The target is a glutathione S-transferase-like protein from Shewanella.

Target sequence: MITLYGTPNTRSVRVLWALEETGIAYDYRKMDLKGGECRQAEYLAINPNGKVPALVDGDLTLLETNAICHYIAELGTDLLPNDIKARAKVRQWNDFALSELEVAPWMLLKNQLIYPSDERLAPEALRSTMVWESQRAQGILILALEHQDYLLPTGFSLADIHICVGLLMHFKTDLPLRPELLPYLKRCMSRPAIARLQAMGELPPLPL

Starting nanobody, numbered sequentially along the chain: EVQLVESGGGLVQAGGSLRLSCVASGITISGRVLAWYRQPPGNERDWVATILRESTSYADSVKGRFTVSRDNAKNTLYLQMNSLEPEDTATYYCWDWIGNIWGQGTLVTVSS

In silico complex, binder last:
């Protein structure tokens, strides 16, 4: 039995999306971040970092969202192509999502909501740099999607989950989203797995 | 500290109207994704409406009767509820998607 420890409306949503796309049975433990539940001894025994998400499958405890999502995708049949070269492209896009696309909105969110107030950067200067980073990453995505519905020609994959979450984070930070990417985002967000996450309260229905 | 405070709930007769307010402090609501949810007595919290920039969406059960809007100058989110039915009885919450912040809720009771 897979147990997922997470919190609604966090980066852990991509793990829930992967689980729902694969149909793998799981037990979802919602953690009270504001109440300090992740700092309690019971949880620290599972994850010494005190963060979510965390996945437990028997004797395996797995941290880091991308590692967790990839593990889920390997257990299922719908998120990874069988071809090793196509799988390499999935890994390429997963890395791009985290290091190139998501860094901008994530840095803004951390600076606004997570860092101690005396560790925060001047918001306007940080925002200016993050807009530049985000626009460059989006340009690469626009080219990659010019003639196909998803990042892989074989169809929807784990790559699209990571990229779409990175794009959704742009709305969380009011970063400009290139209109050329809206049809792709709407296509991904229309999937049945998303409707289930919305019904679970993990993601609001968005008027895209 | 970020805080959302709902108000405007109360007892209303079926067919009546109410406007709920959600005043935000610690954040500026302009451009943010905000939503209304409601929790009927003894039930789970249900989505009601979302506002994303200038776009809005509504649960089927409230379409045409409820309108979500915001006033950036007052830093306030509104839910205008018309043609109220007893099934609309619930505690109504506003939610800031960015900060994952919920208000404490305001009770709406619709009597037949």
């Amino acid at each position: 039995m897979i147990t997922l420890y997470g919190t609604p409306n966090t980066r852990s949503v991509r793990v829930l999306w992967a689980l729902e796309e694969t149909g793998i049975a799981y037990d979802y433990r919602k953690m009270d971040l504001k109440g300090g539940e992740c700092r309690q001894a019971e949880y620290l025994a599972i994850n010494p970092n005190g963060k979510v998400p965390a996945l437990v499958d028997g004797d395996l405890t797995l941290l880091e969202t991308n590692a967790i999502c990839h593990y889920i995708a390997e257990l299922g049949t719908d998120l990874l192509p069988n071809d090793i070269k196509a799988r390499a492209k999935v890994r390429q896009w997963n890395d791009f999502a985290l290091s190139e696309l998501e860094v901008a909105p994530w840095m803004l969110l951390k600076n606004q909501l997570i860092y101690p107030s005396d560790e925060r950067l001047a918001p306007e200067a940080l925002r200016s740099t993050m807009v530049w980073e985000s626009q460059r990453a989006q340009g690469i995505l626009i080219l990659a999607l010019e003639h196909q519905d998803y990042l892989l020609p074989t169809g929807f994959s784990l790559a699209d989950i990571h990229i779409c979450v990175g794009l959704l984070m742009h709305f969380k930070t009011d970063l400009p989203l290139r209109p050329e990417l809206l049809p792709y985002l709407k296509r991904c967000m229309s999937r049945p797995a998303i409707a289930r996450l919305q019904a679970m309260g993990e993601l609001p229905p968005l008027p895209l | 500290e970020v805080q959302l405070v709902e108000s405007g709930g109360g007892l209303v007769q079926a067919g009546g109207s109410l406007r709920l307010s959600c005043v935000a402090s610690g954040i500026t609501i302009s451009g943010r994704v905000l939503a209304w949810y409601r929790q009927p007595p003894g039930n789970e919290r249900d989505w009601v409406a979302t506002i994303l920039r200038e776009s809005t969406s509504y649960a089927d059960s409230v379409k045409g009767r409820f309108t979500v809007s915001r006033d950036n100058a007052k830093n306030t989110l509104y839910l205008q509820m018309n043609s109220l039915e007893p099934e609309d009885t619930a505690t109504y919450y506003c939610w800031d998607w960015i900060g994952n912040i919920w208000g404490q809720g305001t009770l709406v009771t619709v009597s037949s």

Every structure and binding outcome here was predicted by computation, and none was measured.

## Design 1: L52I+T56W

The first design made two replacements in the binder's CDR2 loop. L52 lay against the target's F171, L206 and P207, while T56 only grazed P207. In terms of predicted binding, L52I+T56W was a step backward, and the starting nanobody remained the working design.

The variant could not be placed reliably on the target, so its contacts are unknown. Isoleucine branches closer to the backbone than leucine, and tryptophan is far larger than threonine, so either could have spoiled the fit.

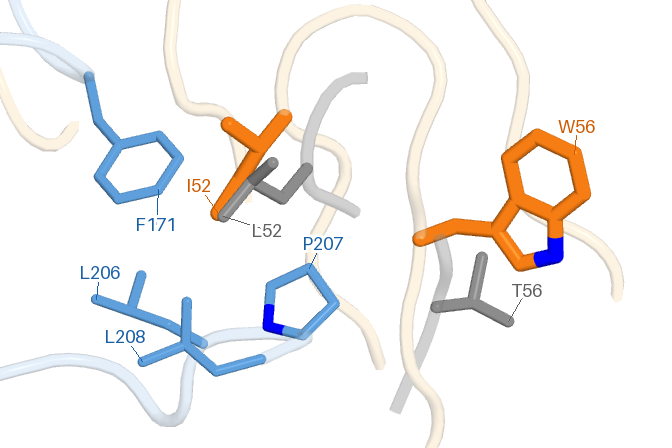
L52I+T56W near target F171, L206 and P207, with old side chains in gray, new ones in orange and target residues in blue. Only one of the repeated predictions is pictured each time, with dashes for its possible hydrogen bonds; the text follows the consensus of the predictions, so the two can differ.

## Design 2: L52R+R53I

Binder L52 was changed again, this time with its neighbor R53, which touched target F171 and formed a salt bridge with target D174. The pair tended to worsen modeled binding and was dropped.

No dependable complex emerged. Isoleucine cannot form a salt bridge, and arginine at 52 would bring a charge to a largely nonpolar patch. Either might explain the loss.

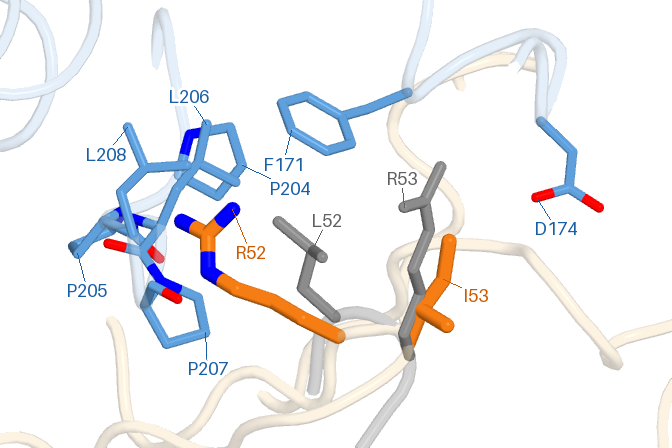
L52R+R53I laid onto the earlier design's pose, near target F171, D174 and P204 through L208.

## Design 3: R32M+W97Y

In CDR1, R32 only brushed target Q112. In CDR3, W97 hydrogen-bonded to target N9 and nestled among the target's L168, K172, P204 and L206. With R32M+W97Y, the binder's predicted affinity fell, and neither replacement was kept.

The binding geometry was uncertain. A smaller ring may fill the tryptophan's site poorly, although the effect of R32M cannot be separated out.

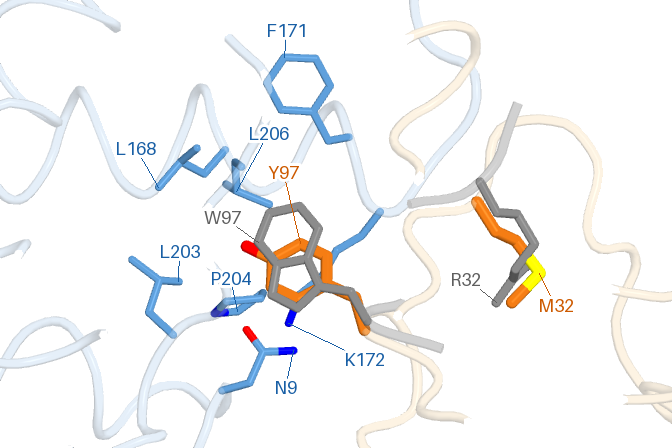
R32M+W97Y, with target N9, L168, K172, P204 and L206.

## Design 4: R53I+S55G

This CDR2 design replaced R53, the partner of target F171 and D174, along with S55, which rested on target P207. The modeled interface after R53I+S55G was plausibly less stable, so the starting sequence stayed.

There was no trustworthy placement to inspect. Both designs containing R53I had now fared worse, which suggests that the salt bridge was useful, but neither tested it alone. Glycine may also have loosened the loop.

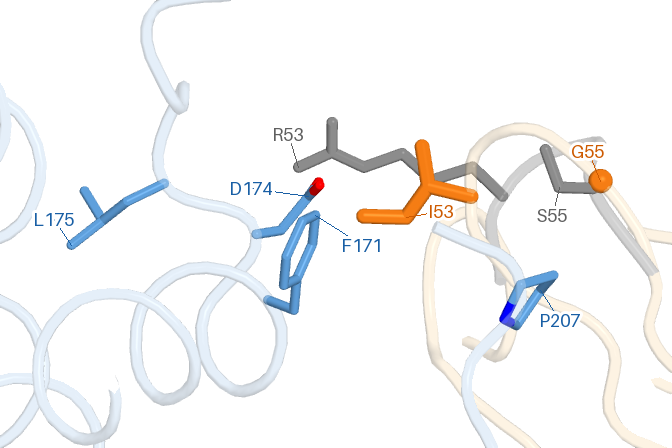
R53I+S55G laid onto the earlier design's pose, near target F171, D174 and P207.

## Design 5: E54D+S55K

Binder S55, on target P207, was next replaced together with E54, a CDR2 residue with no lasting target contact. The binder carrying E54D+S55K was predicted to outperform the starting nanobody and became the working design.

K55 kept the contact with target P207 and added a hydrogen bond to the backbone of target L208, while D54 still had no steady partner. Lysine's longer reach is an appealing explanation, though D54 could have helped indirectly.

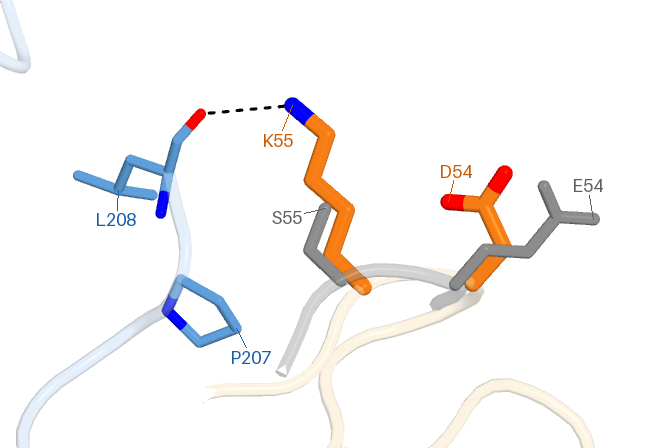
E54D+S55K beside target P207 and L208.

## Design 6: G31L+T56P

G31 in CDR1 made glancing contact with target F171 and D174, as did T56 in CDR2 with target P207. In the G31L+T56P variant, predicted recognition of the target was poorer than in the working design, and the pair was set aside.

Its position on the target was unresolved. Losing glycine and introducing proline both restrict the backbone, so either loop may have been pushed out of shape.

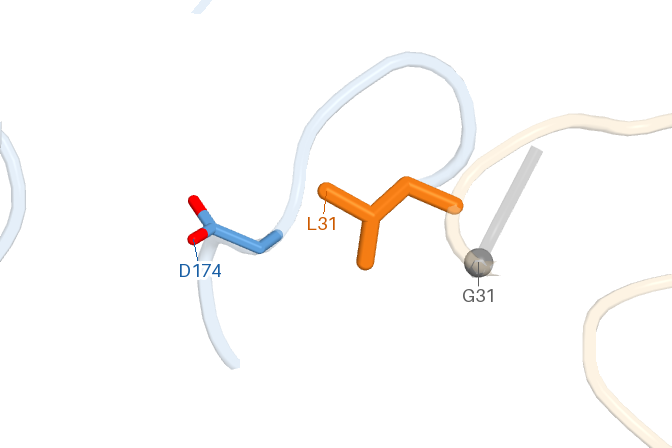
G31L beside target D174.

## Design 7: S57Y

The small CDR2 residue S57 sat against target P207. For computed binding, S57Y was a large step backward from the working design and was discarded.

No reliable contacts could be read, but this time a single replacement was responsible. The likeliest reason is that there was too little room for a tyrosine ring beside the target's proline.

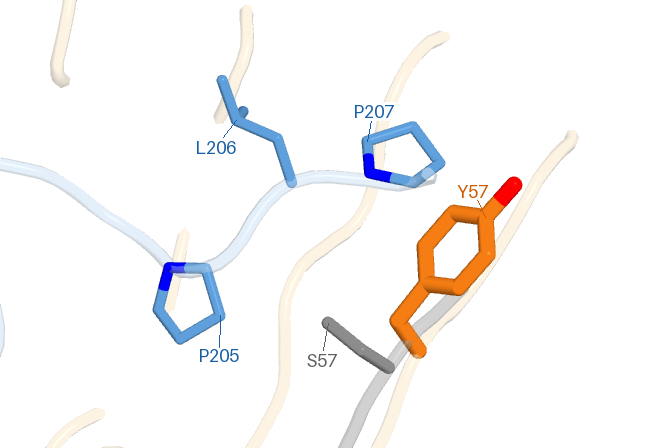
S57Y near target P205, L206 and P207.

## Design 8: S57A

The same binder serine, against target P207, was then changed to alanine. S57A tended to improve predicted binding and joined E54D+S55K in the working design.

A57 still touched target P207, so no new partner explains the gain. Taken with S57Y, the result suggests a tight spot where a small, nonpolar methyl group suits the proline ring better than a hydroxyl or a bulky aromatic does.

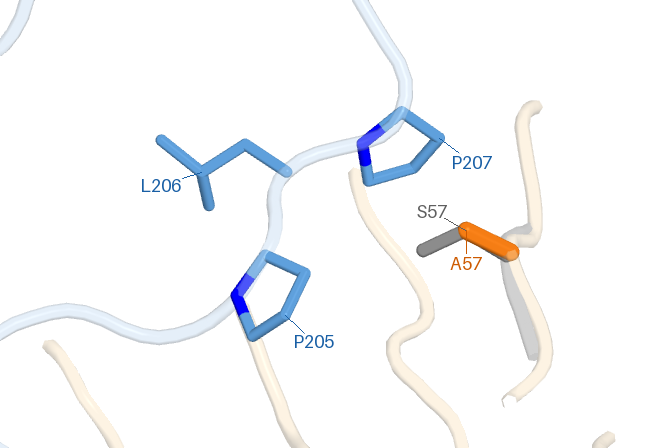
S57A near target P205, L206 and P207.

## Design 9: L52F+G99P

Binder L52 contacted target F171, L206 and P207, while G99 in CDR3 used its backbone to hydrogen-bond with target K34. With L52F+G99P, expected affinity fell sharply, and the working design was unchanged.

The modeling gave no convincing arrangement. Proline lacks a backbone NH and cannot adopt many of glycine's conformations, so it may have distorted CDR3. The phenylalanine could also have contributed.

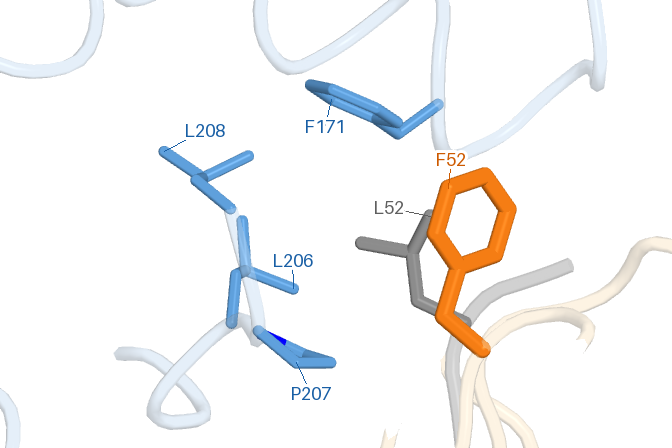
L52F near target F171, L206 and P207.

## Design 10: L52Y

Here binder L52, still against target F171, L206 and P207, was replaced alone. After L52Y, the modeled interface was plausibly more stable, and the tyrosine was carried forward.

Y52 lay against target F171, D174 and P207 and hydrogen-bonded to D174. Binder R53 regained its salt bridge with D174, giving up contact with F171 and hydrogen bonds to the backbone of target H170 and T173. Binder W97 also picked up F171. Tyrosine probably suits this site because it offers a ring to the nonpolar surface and a hydroxyl to the neighboring acid.

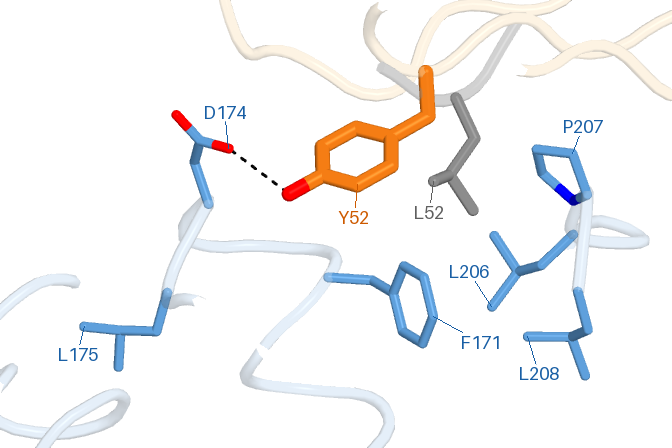
L52Y near target F171, D174, L206 and P207.

## Design 11: I98L+G99S

In CDR3, I98 leaned on target L109, K172 and T173, and G99 by now only skimmed target K34. The binder with I98L+G99S outperformed the working design in predicted binding, and both replacements were kept.

L98 retained target L109 and K172 and traded T173 for L113, while the backbone of S99 hydrogen-bonded to target K34. Binder R32 gained a hydrogen bond to target Q112. Meanwhile, binder Y52 lost target P207, and binder W97 lost both its hydrogen bond to target N9 and its contact with F171. A better hydrophobic fit and the new bonds may have outweighed those losses, but neither replacement can take sole credit.

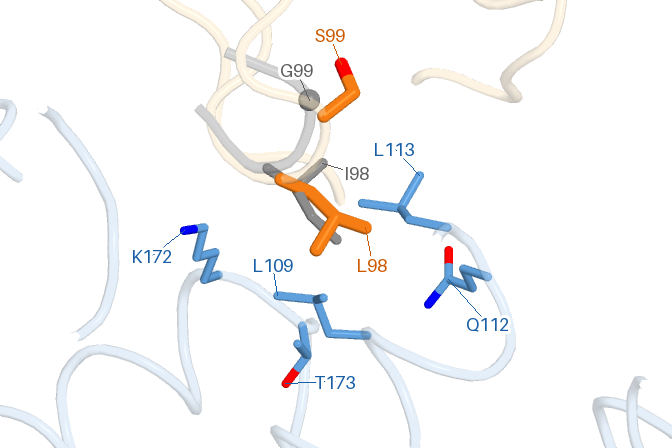
I98L+G99S near target L109, Q112, L113, K172 and T173.

## Design 12: T50F

T50 in CDR2 hydrogen-bonded to the backbone of target P205 and touched target P207. In the T50F variant, computed recognition was poorer than in the working design, so threonine stayed.

F50 met target L206 and P207 but could not supply the hydrogen bond. Binder N100 gained contact with target N9, whereas binder A57 and W97 lost target P207 and L168, respectively. The ring seems to have cost a polar anchor and disturbed the surrounding fit.

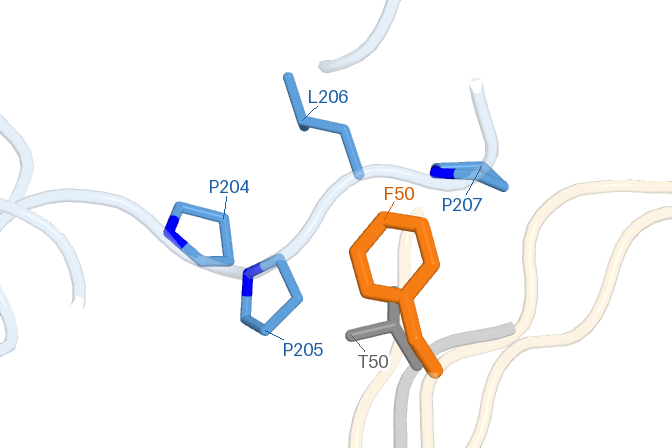
T50F beside target P204 through P207.

## Design 13: V33Y

V33 in CDR1 rested against target F171. In terms of predicted binding, V33Y was a major step backward and was not kept.

Y33 reached target P204 and P207 and hydrogen-bonded to the backbone of P205, while binder T50 lost its own bond to that residue. Binder A57 and W97 again lost target P207 and L168. Binder R53 gained a hydrogen bond to the backbone of target D174 but came close to the like charge of target R127. The tyrosine apparently made its new contacts at the expense of established ones.

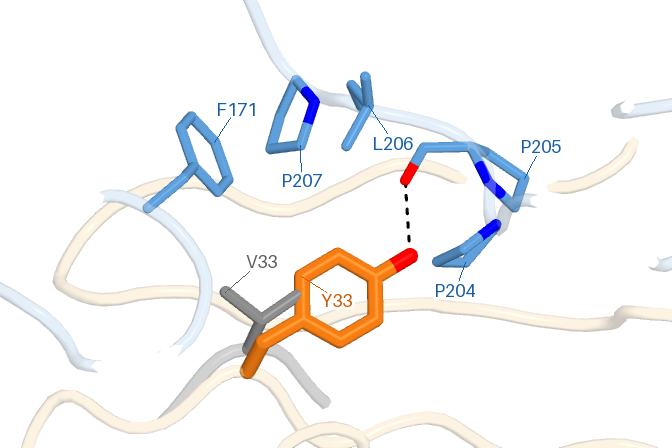
V33Y near target F171 and P204 through P207.

## Design 14: N100L

At this stage, N100 in CDR3 hydrogen-bonded through its backbone to target K34. N100L tended to leave modeled binding about where it was, and the working design kept asparagine.

L100 lay against target N9, and the bond to target K34 was gone. One modest interaction may simply have offset the loss of another.

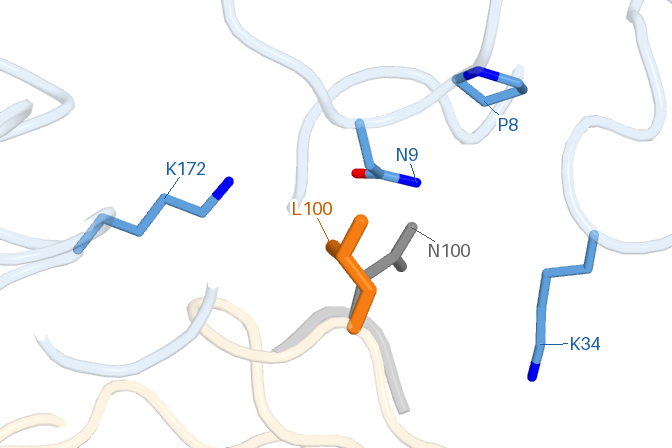
N100L near target P8, N9, K34 and K172.

## Design 15: R32A

R32 in CDR1 formed a hydrogen bond with target Q112. With R32A, predicted affinity stayed roughly level, and arginine was retained.

A32 made no persistent contact with the target. The hydrogen bond was probably worth little, perhaps because water could satisfy the same groups.

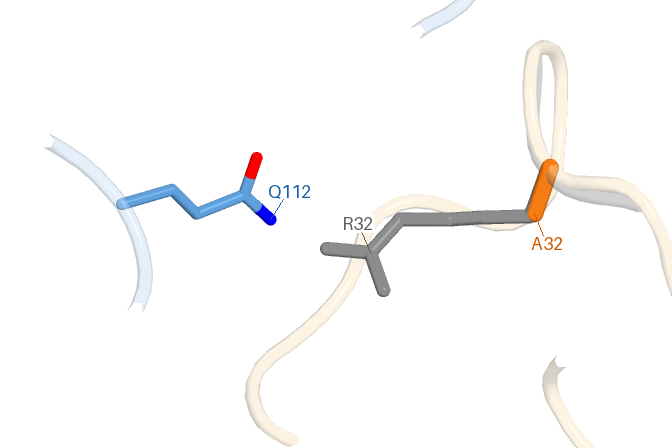
R32A beside target Q112.

## Design 16: G31W+V33K

Within CDR1, G31 lightly touched target D174, and V33 sat on target F171. The computed interface after G31W+V33K was plausibly far less stable, and the pair was rejected.

No well-defined complex was available to explain the result. Tryptophan may have been too bulky for the glycine's place, or lysine may have put a long, charged side chain where a compact, nonpolar one fit.

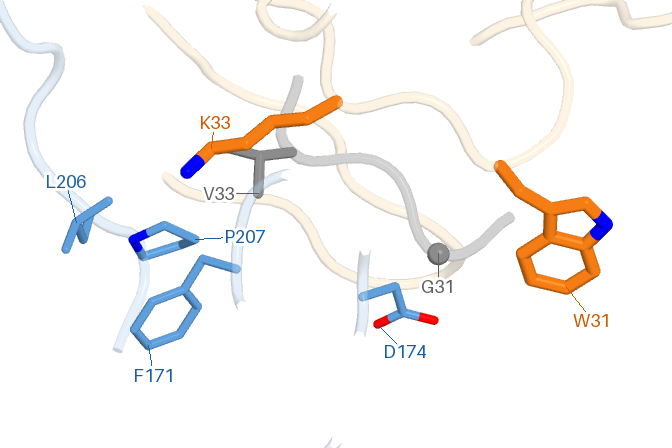
G31W+V33K near target F171, D174, L206 and P207.

## The final design

The best design came from design 11 and carried L52Y+E54D+S55K+S57A+I98L+G99S. It was predicted to bind far better than the starting nanobody, and its interface was modeled with confidence.

Final sequence: EVQLVESGGGLVQAGGSLRLSCVASGITISGRVLAWYRQPPGNERDWVATIYRDKTAYADSVKGRFTVSRDNAKNTLYLQMNSLEPEDTATYYCWDWLSNIWGQGTLVTVSS

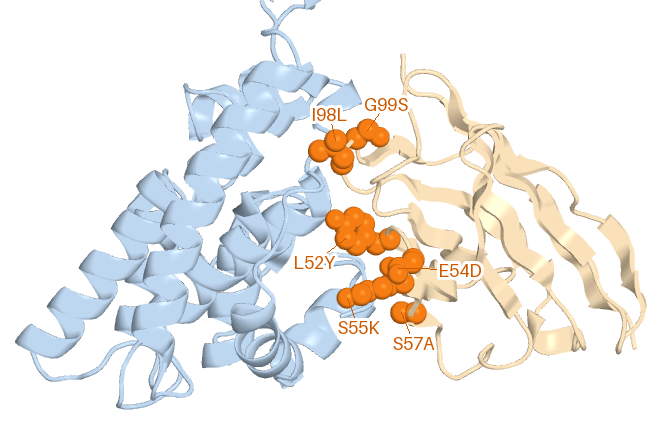
The final complex, with the target in pale blue, the binder in pale orange and side chains that differ from the start as orange spheres.

## What this target wants

The predictions favor a binder that fits closely along the target's proline-rich stretch from P204 to P207. Large aromatics covered much of it: framework W47 met P205, and CDR3 W95 and W97 met P204, with W97 also reaching target N9, L168, K172 and L206. Around target P207, the favored binder residues were a hydrogen-bonding threonine at 50, a small alanine at 57 and a lysine at 55, tested only alongside D54.

At target F171 and D174, the models favor mixed chemistry from the binder: a compact, nonpolar V33, the ring and hydroxyl of Y52, and probably the positive charge of R53. In CDR3, they favor the pairing of L98, against target L109 and L113, with S99, whose backbone bonded to target K34. Binder positions 32 and 100 each tolerated the one replacement tested alone.

The clearest thing to avoid is a bulky aromatic at binder position 33, 50 or 57. Prolines at 56 and 99, large residues at 31 and the loss of R53 or W97 also accompanied weaker predicted binding, though each was tested only with another replacement.